# Antibody replacements against the Shewanella Rho-binding antiterminator

The target is the Rho-binding antiterminator from Shewanella.

Target sequence: MQSYTPINCDHHDYIELACVRGYPLIIILTDGSEVRGRALTTETRADHSEWLVVKTAVHQRSIRLDSIAKISTDIEGASFSSINLK

Starting antibody Fv, numbered sequentially along each chain: VH: QVQLVQSGGGVVQPRRSLRLSCAASGFTFSDSDMHWVRQAPGKGLEWVAVIGSDGDKKYYADSVKGRFTVSRDNSKNTLYLQMNSLRAEDTSVYYCARTRKYDSPYVSGVHFLDTWGQGTLVTVSS VL: QPVLTQPPSASGSPGQRVTISCSGSSSNLLRSYINWYQQLPGTAPKLLIYSYDKRPSGVPDRFSGSKSGTSASLAISGLQSEDEAVYYCAAETFFDTQPFVFGGGTKLTVL

The two are predicted to dock like this:
């Protein structure tokens, strides 16, 4: 388990935008895993790590921001189509 | 110790109704989302329905939407499936299953079905 | 039809290692966390592997799971006659109409 490293401010801004707009995201993690869901919010945990919260069908998933390699959305009119964070 | 015990199956005619029950023990039922999964004779597993832990969120496979209703009574630790307007293609063994959550250091909320009931056969025939 | 694809059958002799693959018709689904279920004849499915490679308590360590890009595998080493069963991979999705998807199943025969 690695210590949390804050992400680049510009990348954080894209994640916040996705949450405000409720974008459906495809999230690729640094280990190659994929998480899908509609962006809901970010949250800070007790160890000061920051997480992206997404909604799946009946559940929520959270992804630690520094483990995200890429986010994508295909929604029409989105401010971005994909952002590489790593 | 974790158990899901099913009841309520049987042979019914098309367009009739049947209610399945799934009684839970050995865990805090009200903390878990619950699923129904079915298996037609000689076929694979097909997801049917899910109900959230508090009973508010319900989702159905397209093949059963509008005909089946999933419900739960958390005071009785029991999950139900009301099956209306039954068709021959609904003939299956029906399983209830409990959702569990796994949290890694980097991703929380990875879900899977860890405990299954013994299955209840529903046969829809004339 | 499910988007997870498995070979319909696999076989091995006692003591050998057998690998069962799981691939998606779209790369998106297999990058979700993959679970494996064992269904012995006449019984309910039993969780064998969750989150790609995690074994629940009571599952022997000769069962292992792995991932490689958009593909997942279940490996059974030291094959035994009681391993004869149907094996299903499964993934959680974000779709309201199918929040879990199952592969078509692989019938394992022990020769």
């Amino acid at each position: 388990m690695q210590s949390y490293t804050p992400i680049n401010c510009d990348h954080h801004d894209y994640i916040e935008l996705a949450c405000v707009r409720g974008y459906p995201l495809i999230i690729i993690l640094t280990d190659g895993s994929e998480v899908r869901g509609r962006a809901l919010t970010t949250e800070t945990r007790a160890d000061h790590s920051e997480w992206l919260v997404v909604k799946t069908a009946v559940h929520q998933r959270s992804i630690r921001l520094d483990s995200i390699a890429k986010i994508s959305t295909d929604i029409e009119g989105a401010s971005f189509s994909s952002i590489n964070l790593k | 110790q974790v158990q899901l015990v099913q009841s309520g199956g049987g042979v019914v005619q098309p367009r009739r109704s049947l209610r399945l029950s799934c009684a839970a023990s050995g865990f805090t039922f009200s903390d878990s989302d619950m699923h129904w999964v079915r298996q037609a004779p000689g076929k694979g597993l097909e997801w049917v329905a899910v109900i959230g832990s508090d009973g508010d969120k319900k989702y159905y496979a397209d093949s059963v939407k509008g005909r089946f209703t999933v419900s739960r009574d958390n005071s009785k630790n029991t999950l139900y499936l009301q099956m209306n307007s039954l068709r021959a293609e609904d003939t299956s063994v029906y399983y209830c299953a409990r959702t569990r959550k796994y949290d890694s250091p980097y991703v929380s909320g990875v879900h899977f079905l860890d405990t299954w009931g013994q299955g209840t056969l529903v046969t829809v025939s004339s | 039809q499910p988007v997870l694809t498995q070979p319909p059958s696999a076989s091995g002799s006692p003591g050998q290692r057998v690998t069962i693959s799981c691939s998606g018709s779209s790369s998106n689904l297999l990058r979700s966390y993959i679970n494996w279920y064992q269904q012995l004849p006449g019984t309910a499915p039993k969780l064998l592997i969750y989150s790609y490679d995690k074994r629940p308590s009571g599952v022997p360590d000769r069962f292992s799971g792995s991932k490689s890009g958009t593909s997942a595998s279940l490996a059974i080493s030291g094959l035994q006659s009681e391993d004869e069963a149907v094996y299903y991979c499964a993934a959680e999705t974000f779709f309201d109409t199918q929040p879990f998807v199952f592969g078509g199943g692989t019938k394992l025969t022990v020769l």

All structures and changes in binding described here are computed predictions, not measurements.

## Round 1: heavy-chain Pro105 to Asn and light-chain Phe94 to Tyr

Replacing heavy-chain Pro105 with Asn and light-chain Phe94 with Tyr is predicted to be harmless. Asn105 rests against target Met1 as proline does, and Tyr94 keeps the ring's contacts with target Arg36 and Thr56. Neither new polar group gains a hydrogen bond to the target. The starting design remains the parent, the best design so far, on which each round builds.

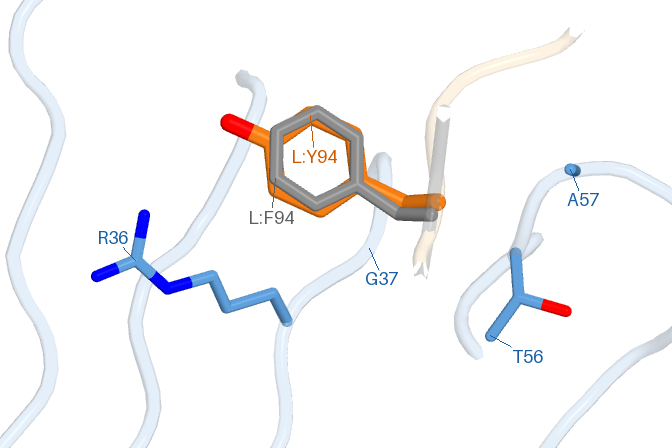
Light-chain Phe94 to Tyr near target Arg36 and Thr56, with the old side chain gray, the new one orange and target residues blue. Here and below, any dashes link polar atoms that lie close in one sampled model; the text goes by what most predictions agree on, which may be fewer bonds.

## Round 2: heavy-chain Tyr106 to Leu

Changing heavy-chain Tyr106 to Leu, in CDR-H3, has a negative predicted effect. Tyrosine lies against target Arg64 and Ser67 and hydrogen bonds to the backbone of target Gln2. Leucine touches target Asp31 and Ser67 and keeps the backbone pairing with Arg64, but loses both the Gln2 bond and the Arg64 packing. The site probably benefits from a long, flat side chain with a polar tip.

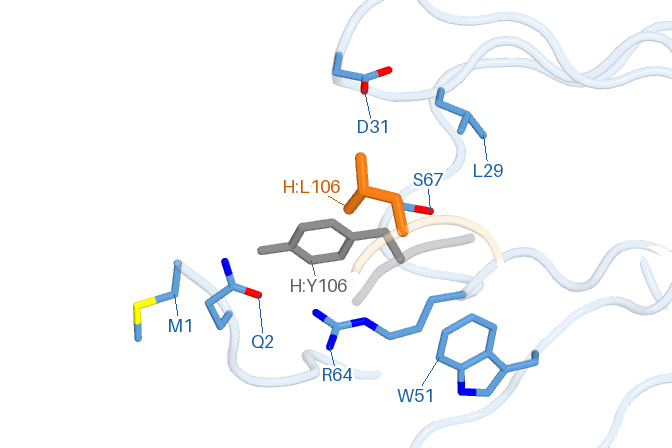
Heavy-chain Tyr106 to Leu, with target Gln2, Asp31, Arg64 and Ser67.

## Round 3: heavy-chain Tyr59 to Phe

With heavy-chain Tyr59 changed to Phe, the design ranks level with the parent. This CDR-H2 ring still covers target Ala57 and Val58, but without its hydroxyl it cannot bond to the Ala57 backbone. That bond appears to be worth little, perhaps because water can stand in for it. Tyrosine stays.

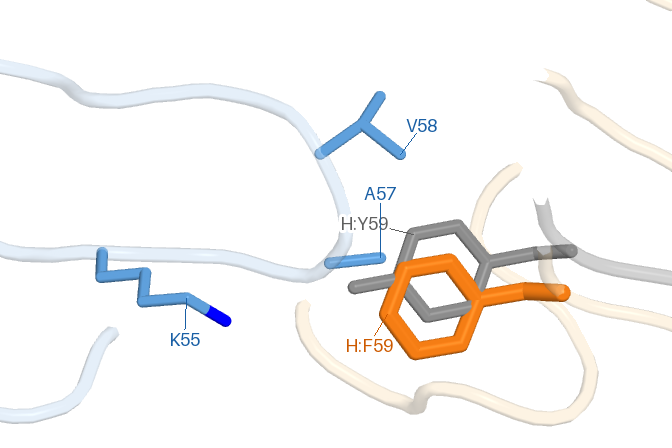
Heavy-chain Tyr59 to Phe, with target Lys55, Ala57 and Val58.

## Round 4: light-chain Phe94 to Tyr

On its own, light-chain Phe94 to Tyr is predicted to be neutral. The CDR-L3 ring adds target Pro24 and Gly37 to its contacts with Arg36 and Thr56. Nearby, light-chain Glu92 gains a hydrogen bond to target Thr56, and light-chain Pro99 meets target Ala57. A broader footprint need not improve predicted binding, and the replacement is not kept.

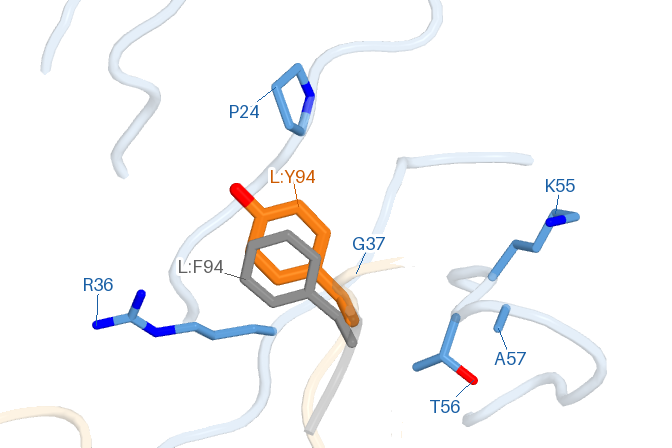
Light-chain Phe94 to Tyr among target Pro24, Arg36, Gly37 and Thr56.

## Round 5: light-chain Tyr33 to Phe

Light-chain Tyr33 to Phe, in CDR-L1, is predicted to be helpful. Tyrosine only grazes target Leu29, Ser33 and Arg61, whereas phenylalanine settles against target Ser33, Val35 and Arg61. Removing the hydroxyl plausibly lets the ring fit this partly nonpolar patch without burying a polar group. Although light-chain Phe94 loses touch with target Thr56, this design becomes the parent.

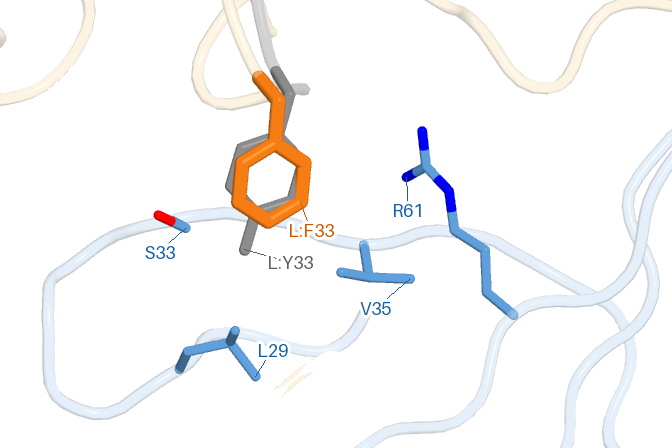
Light-chain Tyr33 to Phe, with target Leu29, Ser33, Val35 and Arg61.

## Round 6: light-chain Phe94 to Asp

The ranking hardly moves when light-chain Phe94 becomes Asp. Phenylalanine now contacts target Arg36, and aspartate contacts both Arg36 and target Thr56. An acid beside an arginine might be expected to form a salt bridge, but none appears. The aromatic ring seems dispensable here, and the parent is unchanged.

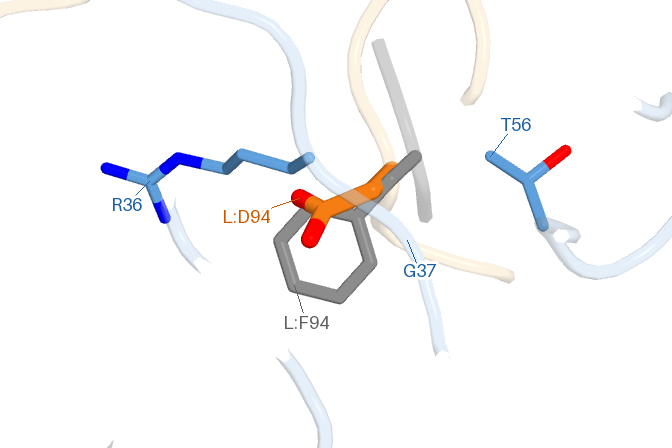
Light-chain Phe94 to Asp beside target Arg36, Gly37 and Thr56.

## Round 7: heavy-chain Tyr59 to Thr and light-chain Phe94 to Leu

Combining heavy-chain Tyr59 to Thr with light-chain Phe94 to Leu gives a design that ranks worse. The short threonine loses the packing and hydrogen bond at target Ala57 and only brushes target Val58. Leucine trades the contact with target Arg36 for ones with Gly37 and Thr56. Either replacement, or the combination, could be responsible, and both are dropped.

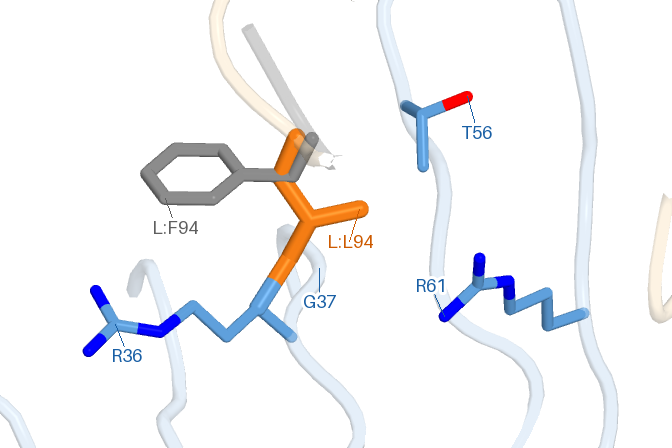
Light-chain Phe94 to Leu, with target Arg36, Gly37, Thr56 and Arg61.

## Round 8: heavy-chain Val107 to Asn

Heavy-chain Val107 to Asn is predicted to be very harmful. In the parent, this CDR-H3 valine sits loosely among target Leu29, Trp51, Ser62 and Ile63. The variant cannot be placed reliably on the target, so its contacts are unknown. One reasonable inference is that these mostly hydrophobic surroundings strip water from the amide without satisfying its need for hydrogen bonds.

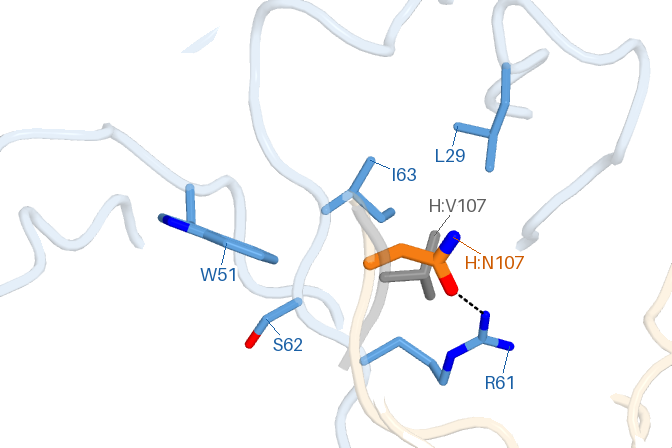
Heavy-chain Val107 to Asn, with target Leu29, Trp51, Arg61 and Ile63.

## Round 9: heavy-chain Tyr59 to Lys

For heavy-chain Tyr59 to Lys, the predicted effect is negligible. Lysine gives up the hydrogen bond and close packing, merely skimming target Ala57 and Val58. Elsewhere, heavy-chain Tyr106 reaches target Met1, while light-chain Asn28 and Arg31 reach target Glu34 and Ile28, respectively. These gains may compensate, or the ring may simply contribute little. The parent stands.

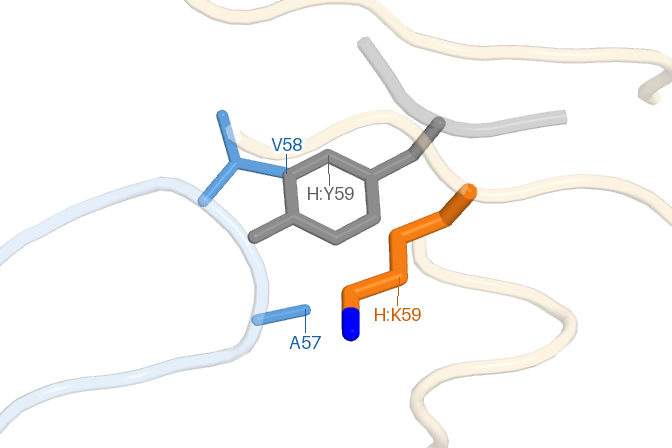
Heavy-chain Tyr59 to Lys next to target Ala57 and Val58.

## Round 10: light-chain Leu29 to Trp

Enlarging light-chain Leu29 to Trp is predicted to be harmless. Both side chains make only glancing contact with target Glu34 and Arg36, so the indole apparently finds no pocket from this CDR-L1 position. Heavy-chain Tyr106 again picks up target Met1, and leucine is retained.

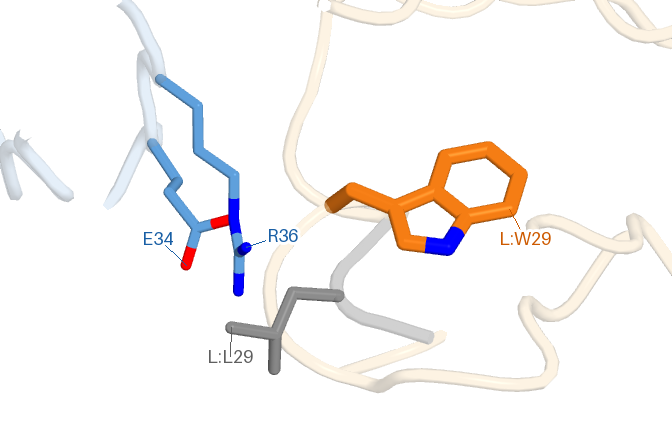
Light-chain Leu29 to Trp near target Glu34 and Arg36.

## Round 11: heavy-chain His111 to Tyr

The predicted effect of heavy-chain His111 to Tyr is positive. This CDR-H3 position still leans on target His59, and the longer tyrosine adds a hydrogen bond to the backbone of target Gln60. Light-chain Glu92, Phe94 and Pro99 also gain packing against target His59, Thr56 and Val58, respectively. Together these probably outweigh a lost hydrogen bond between heavy-chain Ser108 and target Arg45. Tyr111 is carried forward.

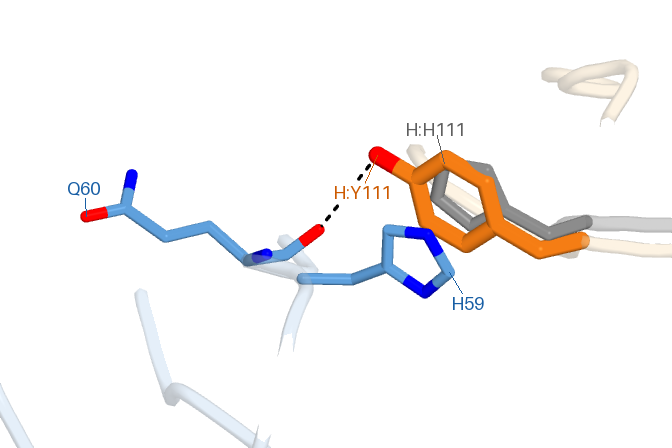
Heavy-chain His111 to Tyr, with target His59 and Gln60.

## Round 12: heavy-chain Ser108 to Tyr

Heavy-chain Ser108 to Tyr ranks about the same as the parent. The backbone hydrogen bond with target Ser62 survives, and the ring adds contacts with target Arg45 and Trp51. Since these bring no predicted gain, the position seems to work mainly through its backbone. Serine stays.

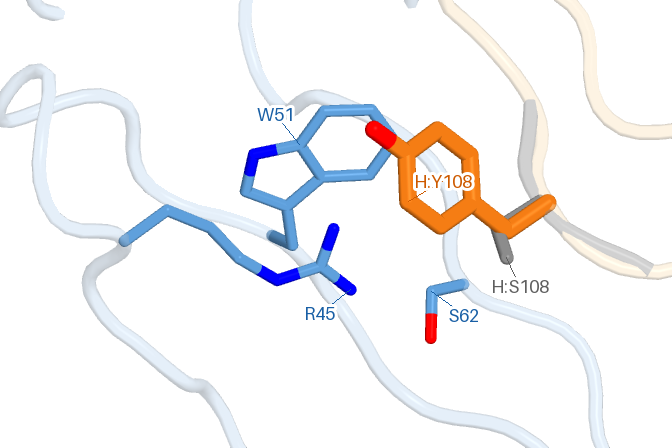
Heavy-chain Ser108 to Tyr beside target Arg45, Trp51 and Ser62.

## Round 13: light-chain Leu29 to His

Changing light-chain Leu29 to His is predicted to make little difference. In the current parent, this residue bonds to target Arg36 through its own backbone, which histidine does equally well. Light-chain Glu92 loses its packing against target His59 at no evident cost. The replacement is not adopted.

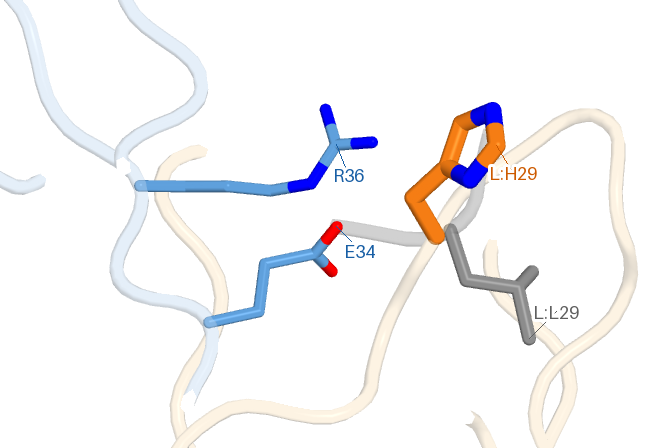
Light-chain Leu29 to His, with target Glu34 and Arg36.

## Round 14: light-chain Leu30 to Asp

Light-chain Leu30 to Asp has a neutral predicted effect. Leucine grazes target Arg36, while aspartate grazes target Glu34. The backbone of light-chain Ser27 gains a hydrogen bond to target Arg36 as light-chain Ser32 loses one to target Arg61. This looks like an even exchange at the rim of the interface, and the parent is unchanged.

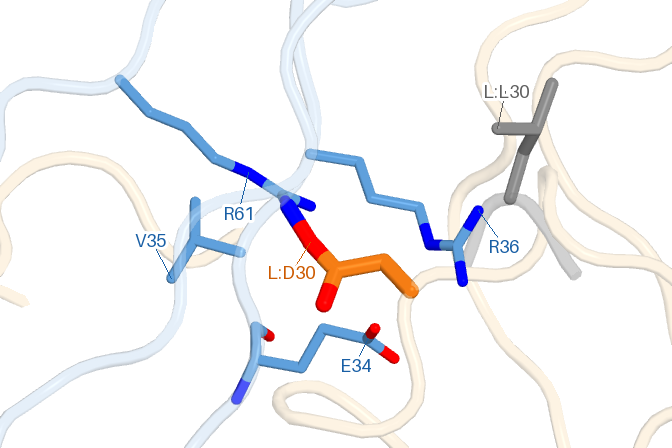
Light-chain Leu30 to Asp near target Glu34, Arg36 and Arg61, with the old binder overlaid on the new pose.

## Round 15: light-chain Glu92 to Gln

With light-chain Glu92 changed to Gln, the design ranks far worse. This CDR-L3 glutamate forms a salt bridge with target Arg61 and hydrogen bonds with target Thr56 and His59. Glutamine keeps only a faint contact with Arg61.

The disturbance spreads: light-chain Ser32 loses its bond to target Arg61, light-chain Phe33 leaves target Val35, and heavy-chain Tyr106 leaves target Ser67. New contacts from heavy-chain Tyr59, Val107 and Ser108 do not make up the difference. Because glutamine is nearly the same size as glutamate, the missing negative charge is the likely cause.

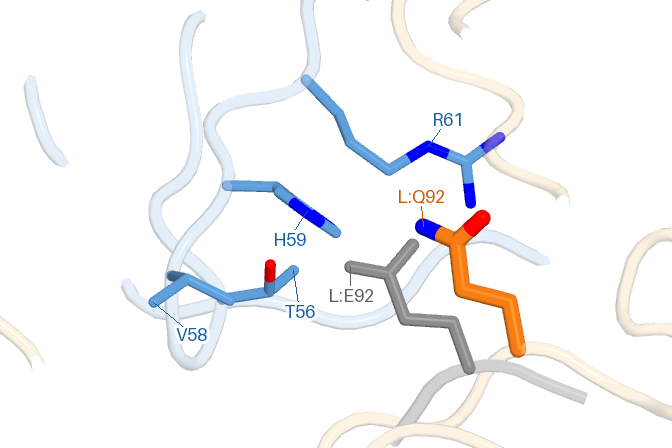
Light-chain Glu92 to Gln among target Thr56, Val58, His59 and Arg61.

## Round 16: heavy-chain Val110 to Ile and light-chain Phe94 to His

Together, heavy-chain Val110 to Ile and light-chain Phe94 to His are predicted to be helpful. Neither Val110 nor Ile110 contacts the target consistently, while His94 keeps target Arg36 and releases Thr56. Heavy-chain Asp33 and Tyr59 gain packing against target Val58 and Ala57, respectively, and light-chain Asn28 meets target Arg36.

In exchange, light-chain Ser32 loses its bond to target Arg61, and light-chain Glu92 loses its bond to target Thr56 and its packing against His59. These mixed changes do not explain the gain, and neither replacement can be credited alone. Both enter the parent.

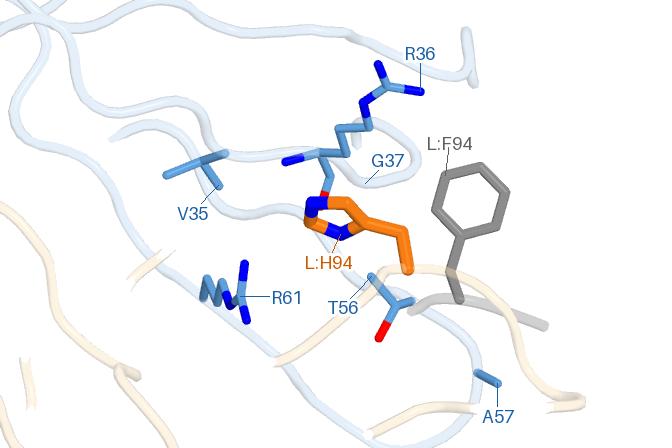
Light-chain Phe94 to His, with target Arg36, Gly37, Thr56 and Ala57.

## Round 17: heavy-chain Gly52 to Leu

Heavy-chain Gly52 to Leu, in CDR-H2, ranks better and is kept. Glycine lies just within reach of target Val58, and leucine lightly touches both Val58 and His59. Heavy-chain Val107 and light-chain Phe33 close against target Arg61, and light-chain Pro99 meets target Val58 as heavy-chain Asp33 and Val50 leave it.

Heavy-chain Lys57 also no longer sits close to target Lys55, separating like charges. The benefit may therefore be indirect, with the added bulk adjusting how the antibody sits on the target.

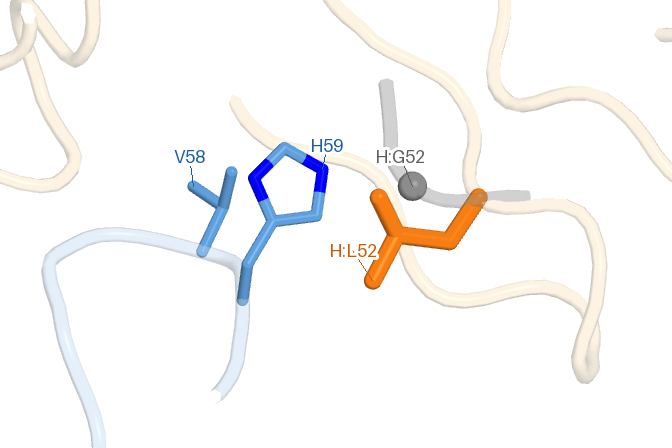
Heavy-chain Gly52 to Leu beside target Val58 and His59.

## Round 18: light-chain Asn28 to Ser

Light-chain Asn28 to Ser is predicted to be harmless. Asparagine only brushes target Glu34 and Arg36, whereas serine forms a hydrogen bond with Arg36. The new bond may do little more than replace one with water, and the parent stays as it is.

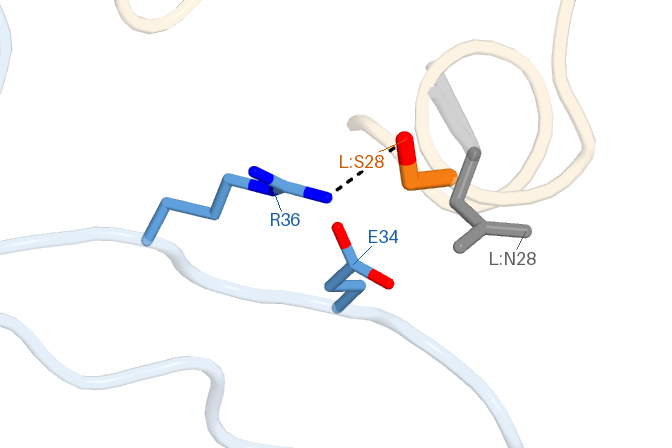
Light-chain Asn28 to Ser near target Glu34 and Arg36.

## The resulting design

The best design is the one from round 17. It carries heavy-chain Gly52 to Leu, Val110 to Ile and His111 to Tyr, along with light-chain Tyr33 to Phe and Phe94 to His. It ranks far better than the starting antibody, and its interface is predicted with confidence.

Final sequence: VH: QVQLVQSGGGVVQPRRSLRLSCAASGFTFSDSDMHWVRQAPGKGLEWVAVILSDGDKKYYADSVKGRFTVSRDNSKNTLYLQMNSLRAEDTSVYYCARTRKYDSPYVSGIYFLDTWGQGTLVTVSS VL: QPVLTQPPSASGSPGQRVTISCSGSSSNLLRSFINWYQQLPGTAPKLLIYSYDKRPSGVPDRFSGSKSGTSASLAISGLQSEDEAVYYCAAETHFDTQPFVFGGGTKLTVL

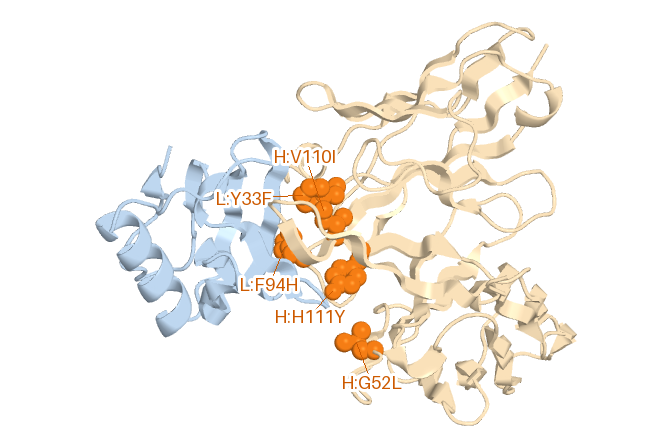
The whole final complex, with the target pale blue, the antibody pale orange and side chains that differ from the start as orange spheres.

## What this target wants from a binder

The predictions favor a binder centered on the target's stretch from Val58 to Arg64. Heavy-chain residues 106 and 108 pair backbone to backbone with target Arg64 and Ser62, while heavy-chain Asp33 hydrogen bonds to target His59. The clearest side-chain preferences are an acid at light-chain 92 for target Arg61, a nonpolar residue such as valine at heavy-chain 107, and tyrosine at heavy-chain 106 to span target Gln2 and Arg64.

Around that core, they favor phenylalanine at light-chain 33 against target Ser33 and Arg61, tyrosine at heavy-chain 111 against target His59, and leucine over glycine at heavy-chain 52. Heavy-chain Ile110 and light-chain His94 are supported only as a pair. Light-chain 28, 29, 30 and 94 and heavy-chain 59 and 108 tolerate the single replacements tried, but extra contacts there bring no predicted gain.

The predictions argue most strongly against neutralizing light-chain Glu92 or putting a polar amide at heavy-chain 107. They also disfavor leucine at heavy-chain 106 and the combination of heavy-chain Thr59 with light-chain Leu94.